The target is an ABC transporter from Bacillota.

Target sequence: MGDIRFEGISKSFGGVAAVNGLNLTISEGEIYALLGHNGAGKTTTLRLLLGLLEPDDGTVTVFGSHPIKDGSTVRGMCGVLSEDVGLYESMTVLDNLMYYADIYGMSRAESDGRIDELLRTFAMQDKKRALVKGLSTGMSKKTALIRAMLHNPRILILDEPTNGLDPVSTADLRAMLLRLAKEQGTTIIMTTHNLEEVQKICDKITVLRHGQNIFTGLIAALEDSGHYMERGQFSLEKLYMELEQGAGRK

Starting minibinder: MKKEEREKEFEIFFKFAREMLKRLRKKHPKAYKYFRKEFWKVFEKFKKKGGDDFNPELYRLLYELLEAFAENDIDIFLRFEIYRFLEYLFRRR

In silico complex, binder last:
């Protein structure tokens, strides 16, 4: 089993540390959440993982590969879905998917087969020829997730994946992500402030504050610990609020 | 012989440039005017020569595009997409 490892990673912009001596480890096949307020270092951490930023100090390895030195290899292992889905609204679902498949280096035969497989798997067959601009927010996110999965990545990186979704669409996306991780072994790394979804789906969390890892824990272990209980059940919200209270006290 | 590949490259470049210019127009209006002209120049050379030997100009322009966006104010997918497009171009050489 491989892992993703940050060891003493630092990155500053204009003298302000965005990430400061960051240590974390993500195991292959985990559904992992990176938590924290805006400005805590979440997006910078993902950019460092993807080789989109060069660190000032420390090392990152992604299943043994270096994001800067082996950038093409690392990015080839990754699919990305961000809050702005980045689809071409005046093109069909199929046209969007073929465009990205070409950029990802897939042959026409690979693309045709893979697109049909993914559309069927995620119940989007009836939208294949629909213009993206006519899709609901939920259907647009499904299309962007299918795009992210075209080249069969080992790692799926999600930035605020449930933001703007109604409860039904949120549950649908959750089921899709669980299926990818549990059935296909995809490593899923998400940034979100949606603690309810994290508690329902994630294996492991890290909480960032001012670019530092202030807490890392396995959800299953926390559920068994007897700590952070609310009405007899583990509450990630309670854990998070207690970490914030500790921060305020220093 | 490689006419279909050249037409495919043209389509990919054209769609990429249009999307980048839309985002530049919103975020960086002064940079938009510069990159509009530069993408047009590369586009015309690419169209005329079929993608052969224009890639150094396109590579430089894409790296300038990355610099024009502040490192932390660009959407993570957009930055990822620019790198994947650069890699697509490199694989073809």
């Amino acid at each position: 089993m491989g892992d993703i490892r940050f060891e003493g990673i630092s990155k500053s912009f204009g003298g302000v540390a965005a990430v400061n001596g960051l240590n974390l480890t993500i195991s292959e096949g985990e559904i992992y959440a990176l938590l924290g307020h805006n400005g805590a270092g979440k997006t910078t951490t993902l950019r460092l993982l993807l080789g989109l930023l060069e660190p000032d100090d420390g090392t990152v390895t992604v299943f043994g590969s270096h994001p800067i030195k082996d950038g093409s290899t690392v990015r080839g292992m990754c699919g990305v879905l961000s809050e702005d889905v980045g689809l071409y609204e005046s093109m069909t679902v199929l046209d969007n998917l073929m465009y990205y498949a070409d950029i990802y280096g897939m042959s026409r035969a690979e693309s045709d087969g893979r697109i049909d497989e993914l559309l069927r798997t995620f119940a989007m067959q009836d939208k294949k020829r629909a213009l993206v601009k006519g899709l609901s927010t939920g259907m647009s996110k499904k299309t962007a997730l299918i795009r992210a999965m075209l080249h069969n990545p080992r790692i799926l990186i999600l930035d605020e994946p449930t933001n703007g979704l109604d409860p039904v669409s949120t549950a649908d996306l959750r089921a899709m992500l669980l299926r990818l991780a549990k059935e296909q072994g995809t490593t899923i790394i998400m940034t979100t402030h949606n603690l309810e979804e994290v508690q329902k789906i994630c294996d492991k969390i890290t909480v960032l504050r001012h670019g530092q890892n202030i807490f890392t824990g396995l959800i299953a272990a926390l559920e068994d610990s007897g700590h952070y209980m609310e009405r007899g059940q583990f509450s990630l919200e309670k854990l998070y609020m207690e970490l914030e209270q500790g921060a305020g006290r220093k | 012989m490689k006419k279909e590949e050249r037409e495919k490259e043209f389509e990919i470049f054209f769609k990429f440039a249009r999307e980048m210019l839309k985002r530049l127009r919103k975020k960086h209006p002064k940079a938009y005017k510069y990159f509009r002209k530069e993408f047009w120049k590369v586009f015309e050379k690419f169209k005329k020569k079929g993608g052969d030997d224009f890639n150094p100009e396109l590579y430089r322009l894409l790296y300038e595009l990355l610099e024009a966006f502040a490192e932390n104010d660009i959407d993570i997918f957009l930055r990822f997409e620019i790198y994947r497009f650069l890699e697509y171009l490199f694989r073809r050489r």

All structures and effects on binding are a model's predictions, presumably reasonable but not measured.

## Variant 1

The variant with aspartate in place of Glu19, histidine in place of Phe77 and phenylalanine in place of Tyr88 is predicted to lose much of its affinity. In the starting binder, which remains the reference, Phe77 lies against target Val80, Gly86, Tyr100 and Arg147. The variant cannot be placed reliably, so the cause is unclear.

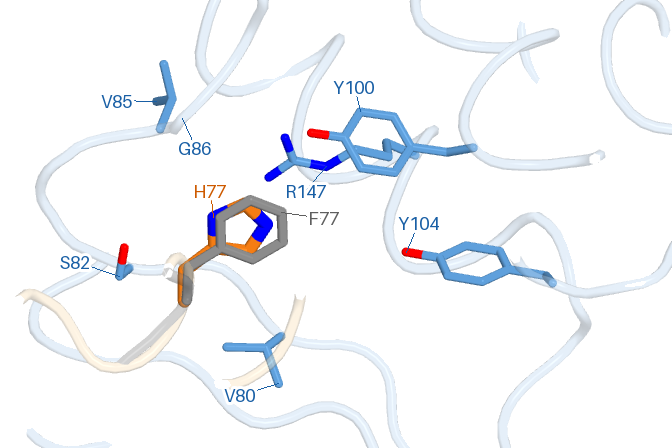
Histidine (orange) in place of Phe77 (gray), with target Val80, Tyr100 and Arg147 (blue). Only one of the repeated predictions is pictured each time, with dashes for its possible hydrogen bonds; the text follows the consensus of the predictions, so the two can differ.

## Variant 2

Adding proline in place of Lys15, tyrosine in place of Phe80 and leucine in place of Arg84 should make predicted binding far weaker. No dependable complex emerges. Proline may distort the binder's first helix, and a hydroxyl may suit Phe80's nonpolar neighbors, target Leu50 and Val80, poorly.

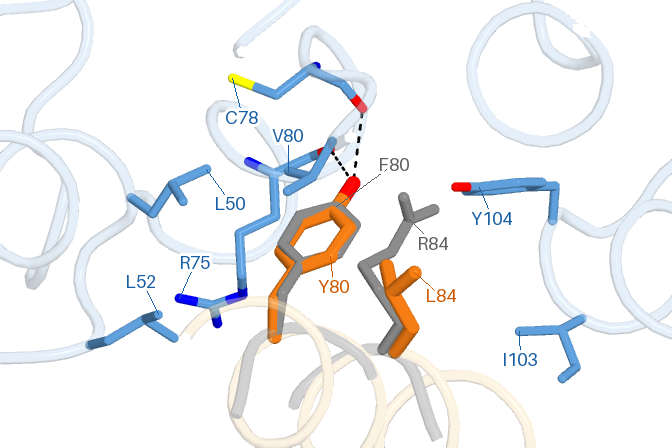
Tyrosine in place of Phe80 and leucine in place of Arg84, with target Leu50, Arg75 and Tyr104.

## Variant 3

With glutamine in place of Phe77, leucine in place of Arg84 and aspartate in place of Glu87, the modelled binder holds more tightly and becomes the reference. Gln77 hydrogen-bonds to target Tyr100 and Arg147, which a phenyl ring cannot do. Leu84 rests on target Tyr100 and Tyr104, perhaps relieving repulsion between the old arginine and target Arg75. Asp87 preserves the salt bridge to Arg75.

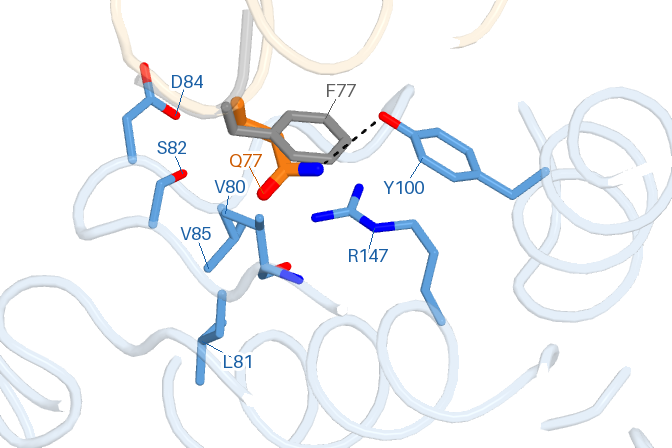
Glutamine in place of Phe77, with target Tyr100 and Arg147.

## Variant 4

The variant with isoleucine in place of Ala70, phenylalanine in place of Arg79 and leucine in place of Phe85 is expected to gain affinity, and is carried forward. Position 79 shifts from target Leu52 to Arg47, where shedding positive charge may help. Leu85 settles against target Ile103, which Phe85 only grazed. Ile70 makes no lasting contact here.

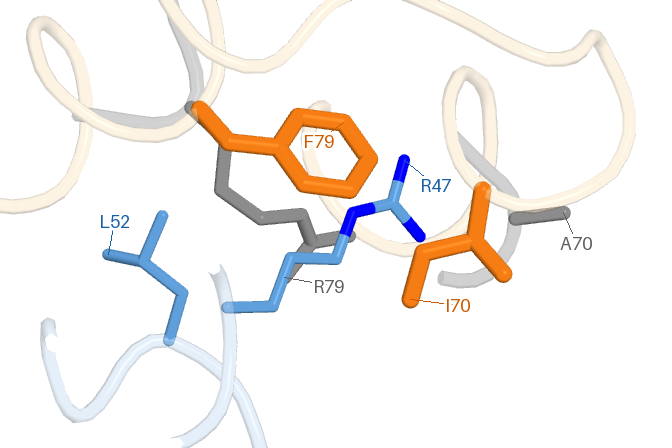
Phenylalanine in place of Arg79 and isoleucine in place of Ala70, with target Arg47 and Leu52.

## Variant 5

Introducing valine in place of Phe16, asparagine in place of Asp75 and lysine in place of Phe80 should greatly weaken computed binding. The binder's placement becomes uncertain, possibly because a charge replaces the ring that covered target Leu50 and Val80 beside positive Arg75.

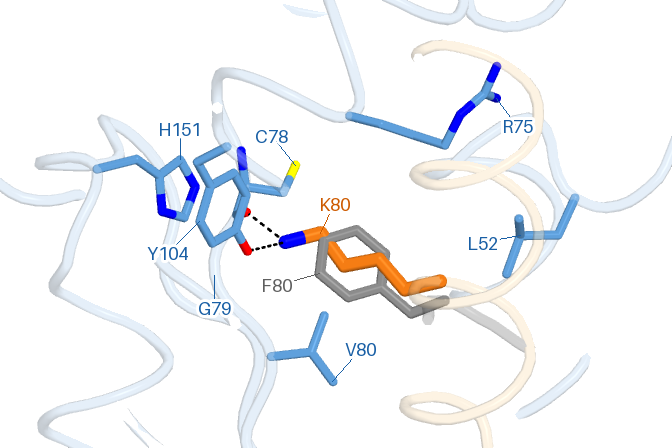
Lysine in place of Phe80, with target Arg75 and Val80.

## Variant 6

With asparagine in place of Phe16, threonine in place of Lys27 and phenylalanine in place of Tyr83, predicted binding is tighter, making this the reference. Asn16 adds a backbone hydrogen bond with target Tyr99, and binder Arg23 now bonds to the backbone of target Gly86. Phe83 still meets target Leu52 and Arg75, while Thr27 has no regular partner. The individual contributions cannot be separated.

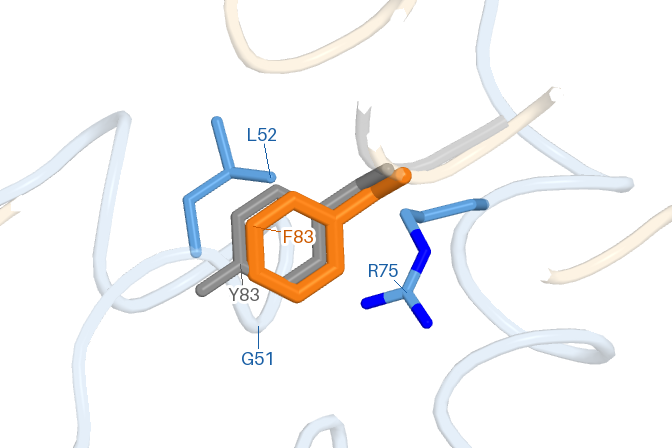
Phenylalanine in place of Tyr83, with target Leu52 and Arg75.

## Variant 7

The variant with phenylalanine in place of Asn16, lysine in place of Tyr63 and methionine in place of Tyr88 is predicted to lose affinity. Tyr63 hydrogen-bonds to the backbone of target Gly51 and covers the loop through Glu54, whereas Lys63 is disengaged. Phe16 and Met88 only skim the target, so thinner packing probably contributes.

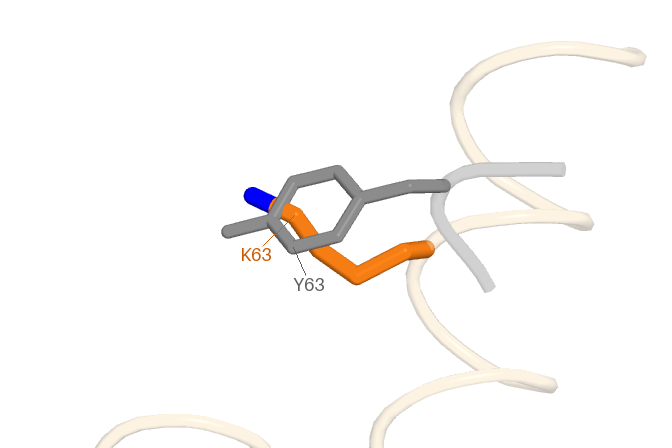
Lysine in place of Tyr63, with the old binder overlaid on the new pose and no target residue near enough to draw.

## Variant 8

Adding proline in place of Lys15, phenylalanine in place of Asn16 and leucine in place of Ile76 should make modelled binding much weaker. Leu76 keeps target Leu46 but trades Arg47, Leu50 and Ser82 for Val80, suggesting that shape matters alongside hydrophobicity. Asn16's hydrogen bond also disappears.

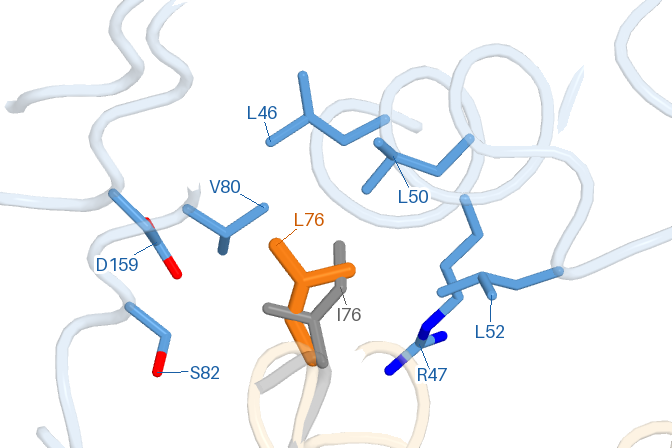
Leucine in place of Ile76, with target Leu46, Arg47, Leu50 and Val80.

## Variant 9

With arginine in place of Lys8, proline in place of Lys15 and phenylalanine in place of Asn16, the binder is expected to hold more loosely. Phe16 spreads over target Tyr88, Met91 and Tyr99 without the hydrogen bond, and position 8 stays off the interface. This loss is smaller than in variant 8, which shares Pro15 and Phe16, implicating Leu76 there.

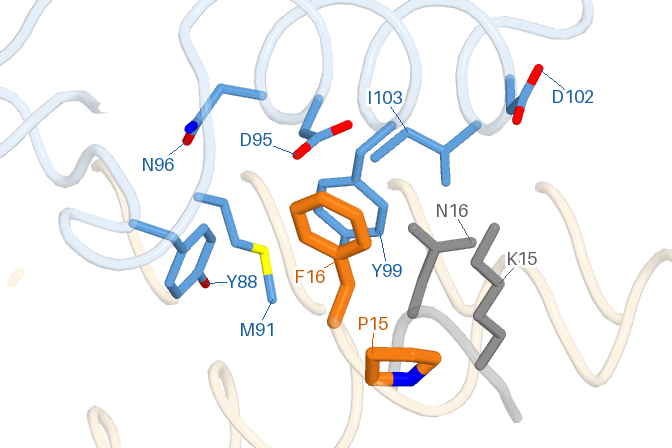
Phenylalanine in place of Asn16 and proline in place of Lys15, with target Met91 and Tyr99.

## Variant 10

The variant with lysine in place of Ile12, proline in place of Lys15 and glycine in place of Phe83 suffers a large drop in predicted affinity. Lys12 leaves target Asp102, and Gly83 hardly reaches target Leu52 and Arg75. Glycine and proline may also destabilize their helices.

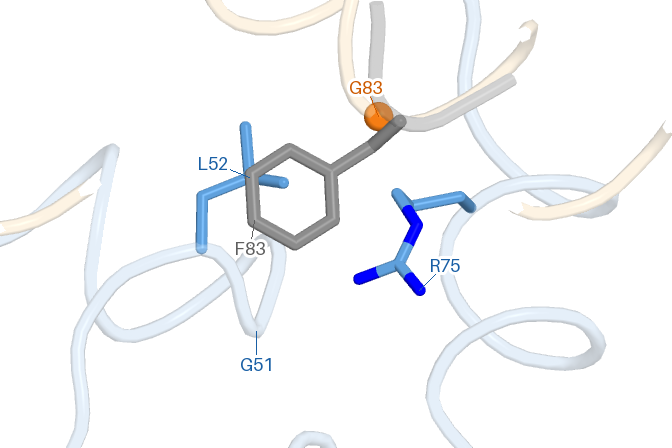
Glycine in place of Phe83, with target Leu52 and Arg75.

## Variant 11

Introducing glutamine in place of Met20, valine in place of Glu67 and phenylalanine in place of Leu84 should sharply weaken computed binding. No trustworthy arrangement results. Valine cannot keep Glu67's salt bridge to target Lys11, and phenylalanine may crowd Leu84's site among target Tyr100, Ile103 and Tyr104.

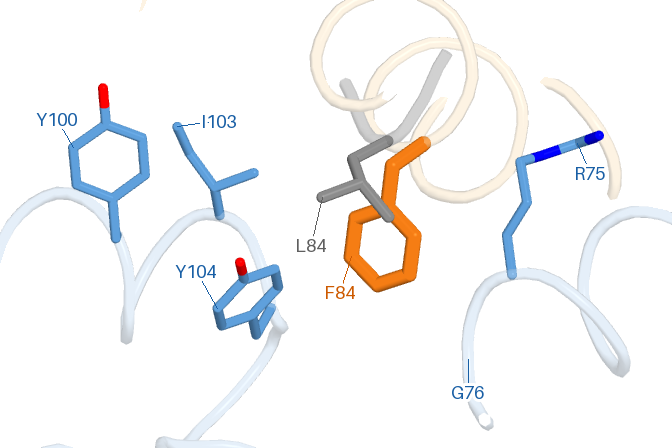
Phenylalanine in place of Leu84, with target Tyr100, Ile103 and Tyr104.

## Variant 12

With arginine in place of Glu67, arginine in place of Gln77 and leucine in place of Phe80, predicted binding is far looser. The geometry is unresolved, but the arginines would plausibly face like charges at target Lys11 and Arg147.

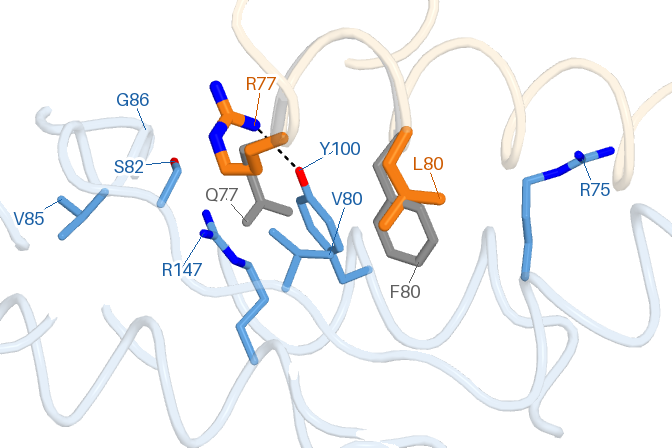
Arginine in place of Gln77 and leucine in place of Phe80, with target Val80, Tyr100 and Arg147.

## Variant 13

The variant with alanine in place of Arg23, phenylalanine in place of Tyr63 and tyrosine in place of Phe83 is expected to lose affinity heavily. Ala23 gives up hydrogen bonds to target Gly86 and Tyr88. Phe63 retains only target Ile68, suggesting that the hydroxyl anchored the ring on the target's Gly51 loop. Position 83 keeps its partners.

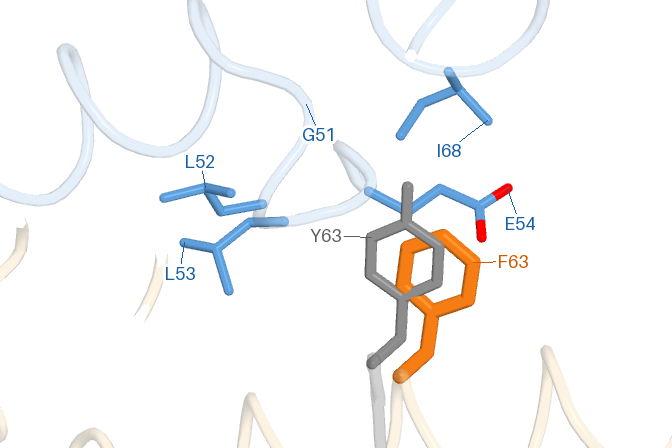
Phenylalanine in place of Tyr63, with target Gly51, Leu52 and Ile68.

## Variant 14

Adding phenylalanine in place of both Ile12 and Asn16, and aspartate in place of Gln77, should make modelled binding far weaker. Asp77 bonds to target Ser82 instead of Tyr100 and Arg147, perhaps being too short to bridge them. Both new rings reach target Tyr99, but binder Arg23 loses its hold on target Gly86.

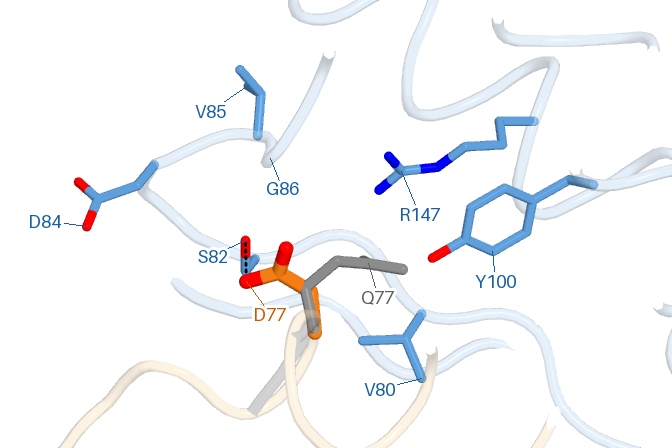
Aspartate in place of Gln77, with target Ser82, Tyr100 and Arg147.

## Variant 15

With phenylalanine in place of Asn16, glutamate in place of Gln77 and proline in place of Glu81, the binder is predicted to hold much more loosely. No credible complex is found. Proline cannot reproduce Glu81's hydrogen bonds to target Tyr88, Tyr99 and Tyr100, and probably disrupts the binder's fourth helix.

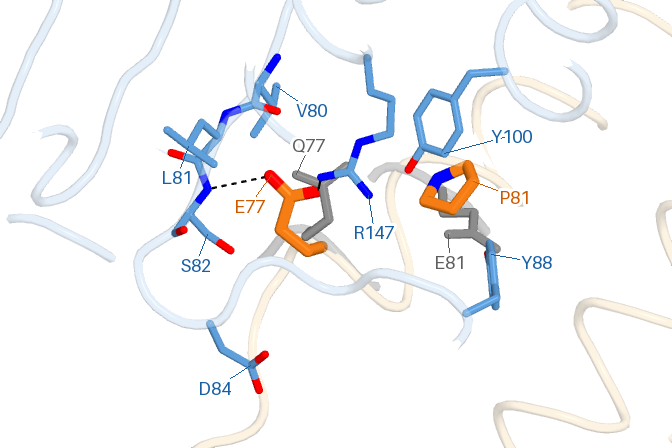
Glutamate in place of Gln77 and proline in place of Glu81, with target Tyr88, Tyr100 and Arg147.

## Variant 16

The variant with valine in place of Asn16, isoleucine in place of Glu19 and methionine in place of Ile70 loses much of its computed affinity. Val16 disengages and Met70 leaves target Phe13, although Ile19 meets target Tyr88 and Tyr99. Binder Tyr63 also loses its hydrogen bond, suggesting a wider shift.

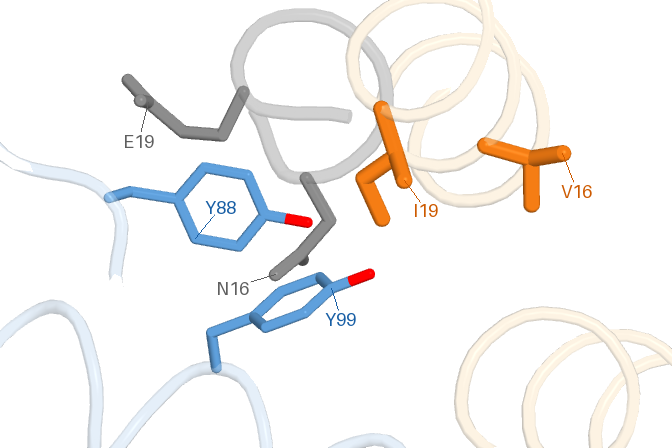
Valine in place of Asn16 and isoleucine in place of Glu19, with target Tyr88 and Tyr99 and the old binder overlaid on the new pose.

## What the target wants

Variant 6, which inherits the substitutions of variants 3 and 4, is the best design and is predicted to bind far better than the start.

Final sequence: MKKEEREKEFEIFFKNAREMLKRLRKTHPKAYKYFRKEFWKVFEKFKKKGGDDFNPELYRLLYELLEAFIENDIDIQLFFEIFLLLDYLFRRR

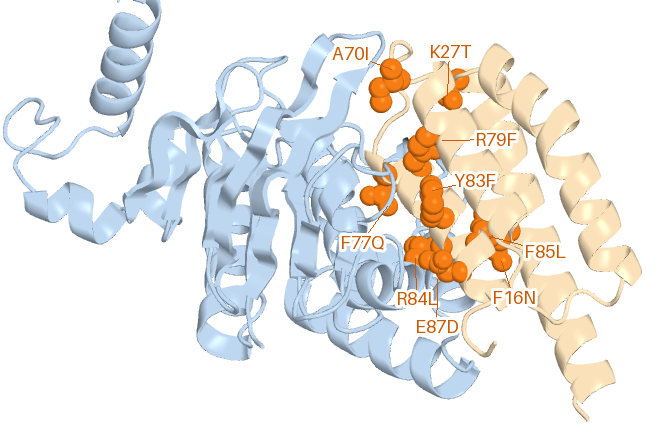
The final complex, with the target pale blue, the binder pale orange and substituted side chains as orange spheres.

The predictions favor a hydrophobic face on the binder's fourth helix: Ile76 against target Leu46 and Leu50, aromatic rings at 80 and 83 beside target Arg75, and leucines at 84 and 85 on target Ile103. Polar partners complete that helix, with Gln77 bridging target Tyr100 and Arg147, Glu81 among the target's tyrosines and an acid at 87 facing target Arg75.

Elsewhere, they favor binder Asn16, Arg23, Tyr63 and Glu67, paired respectively with target Tyr99, Gly86, Gly51 and Lys11. They disfavor helical proline or glycine, charge at 77 or 80, and trading hydrogen bonds for nonpolar contact. Because the substitutions come in groups, each preference remains an inference.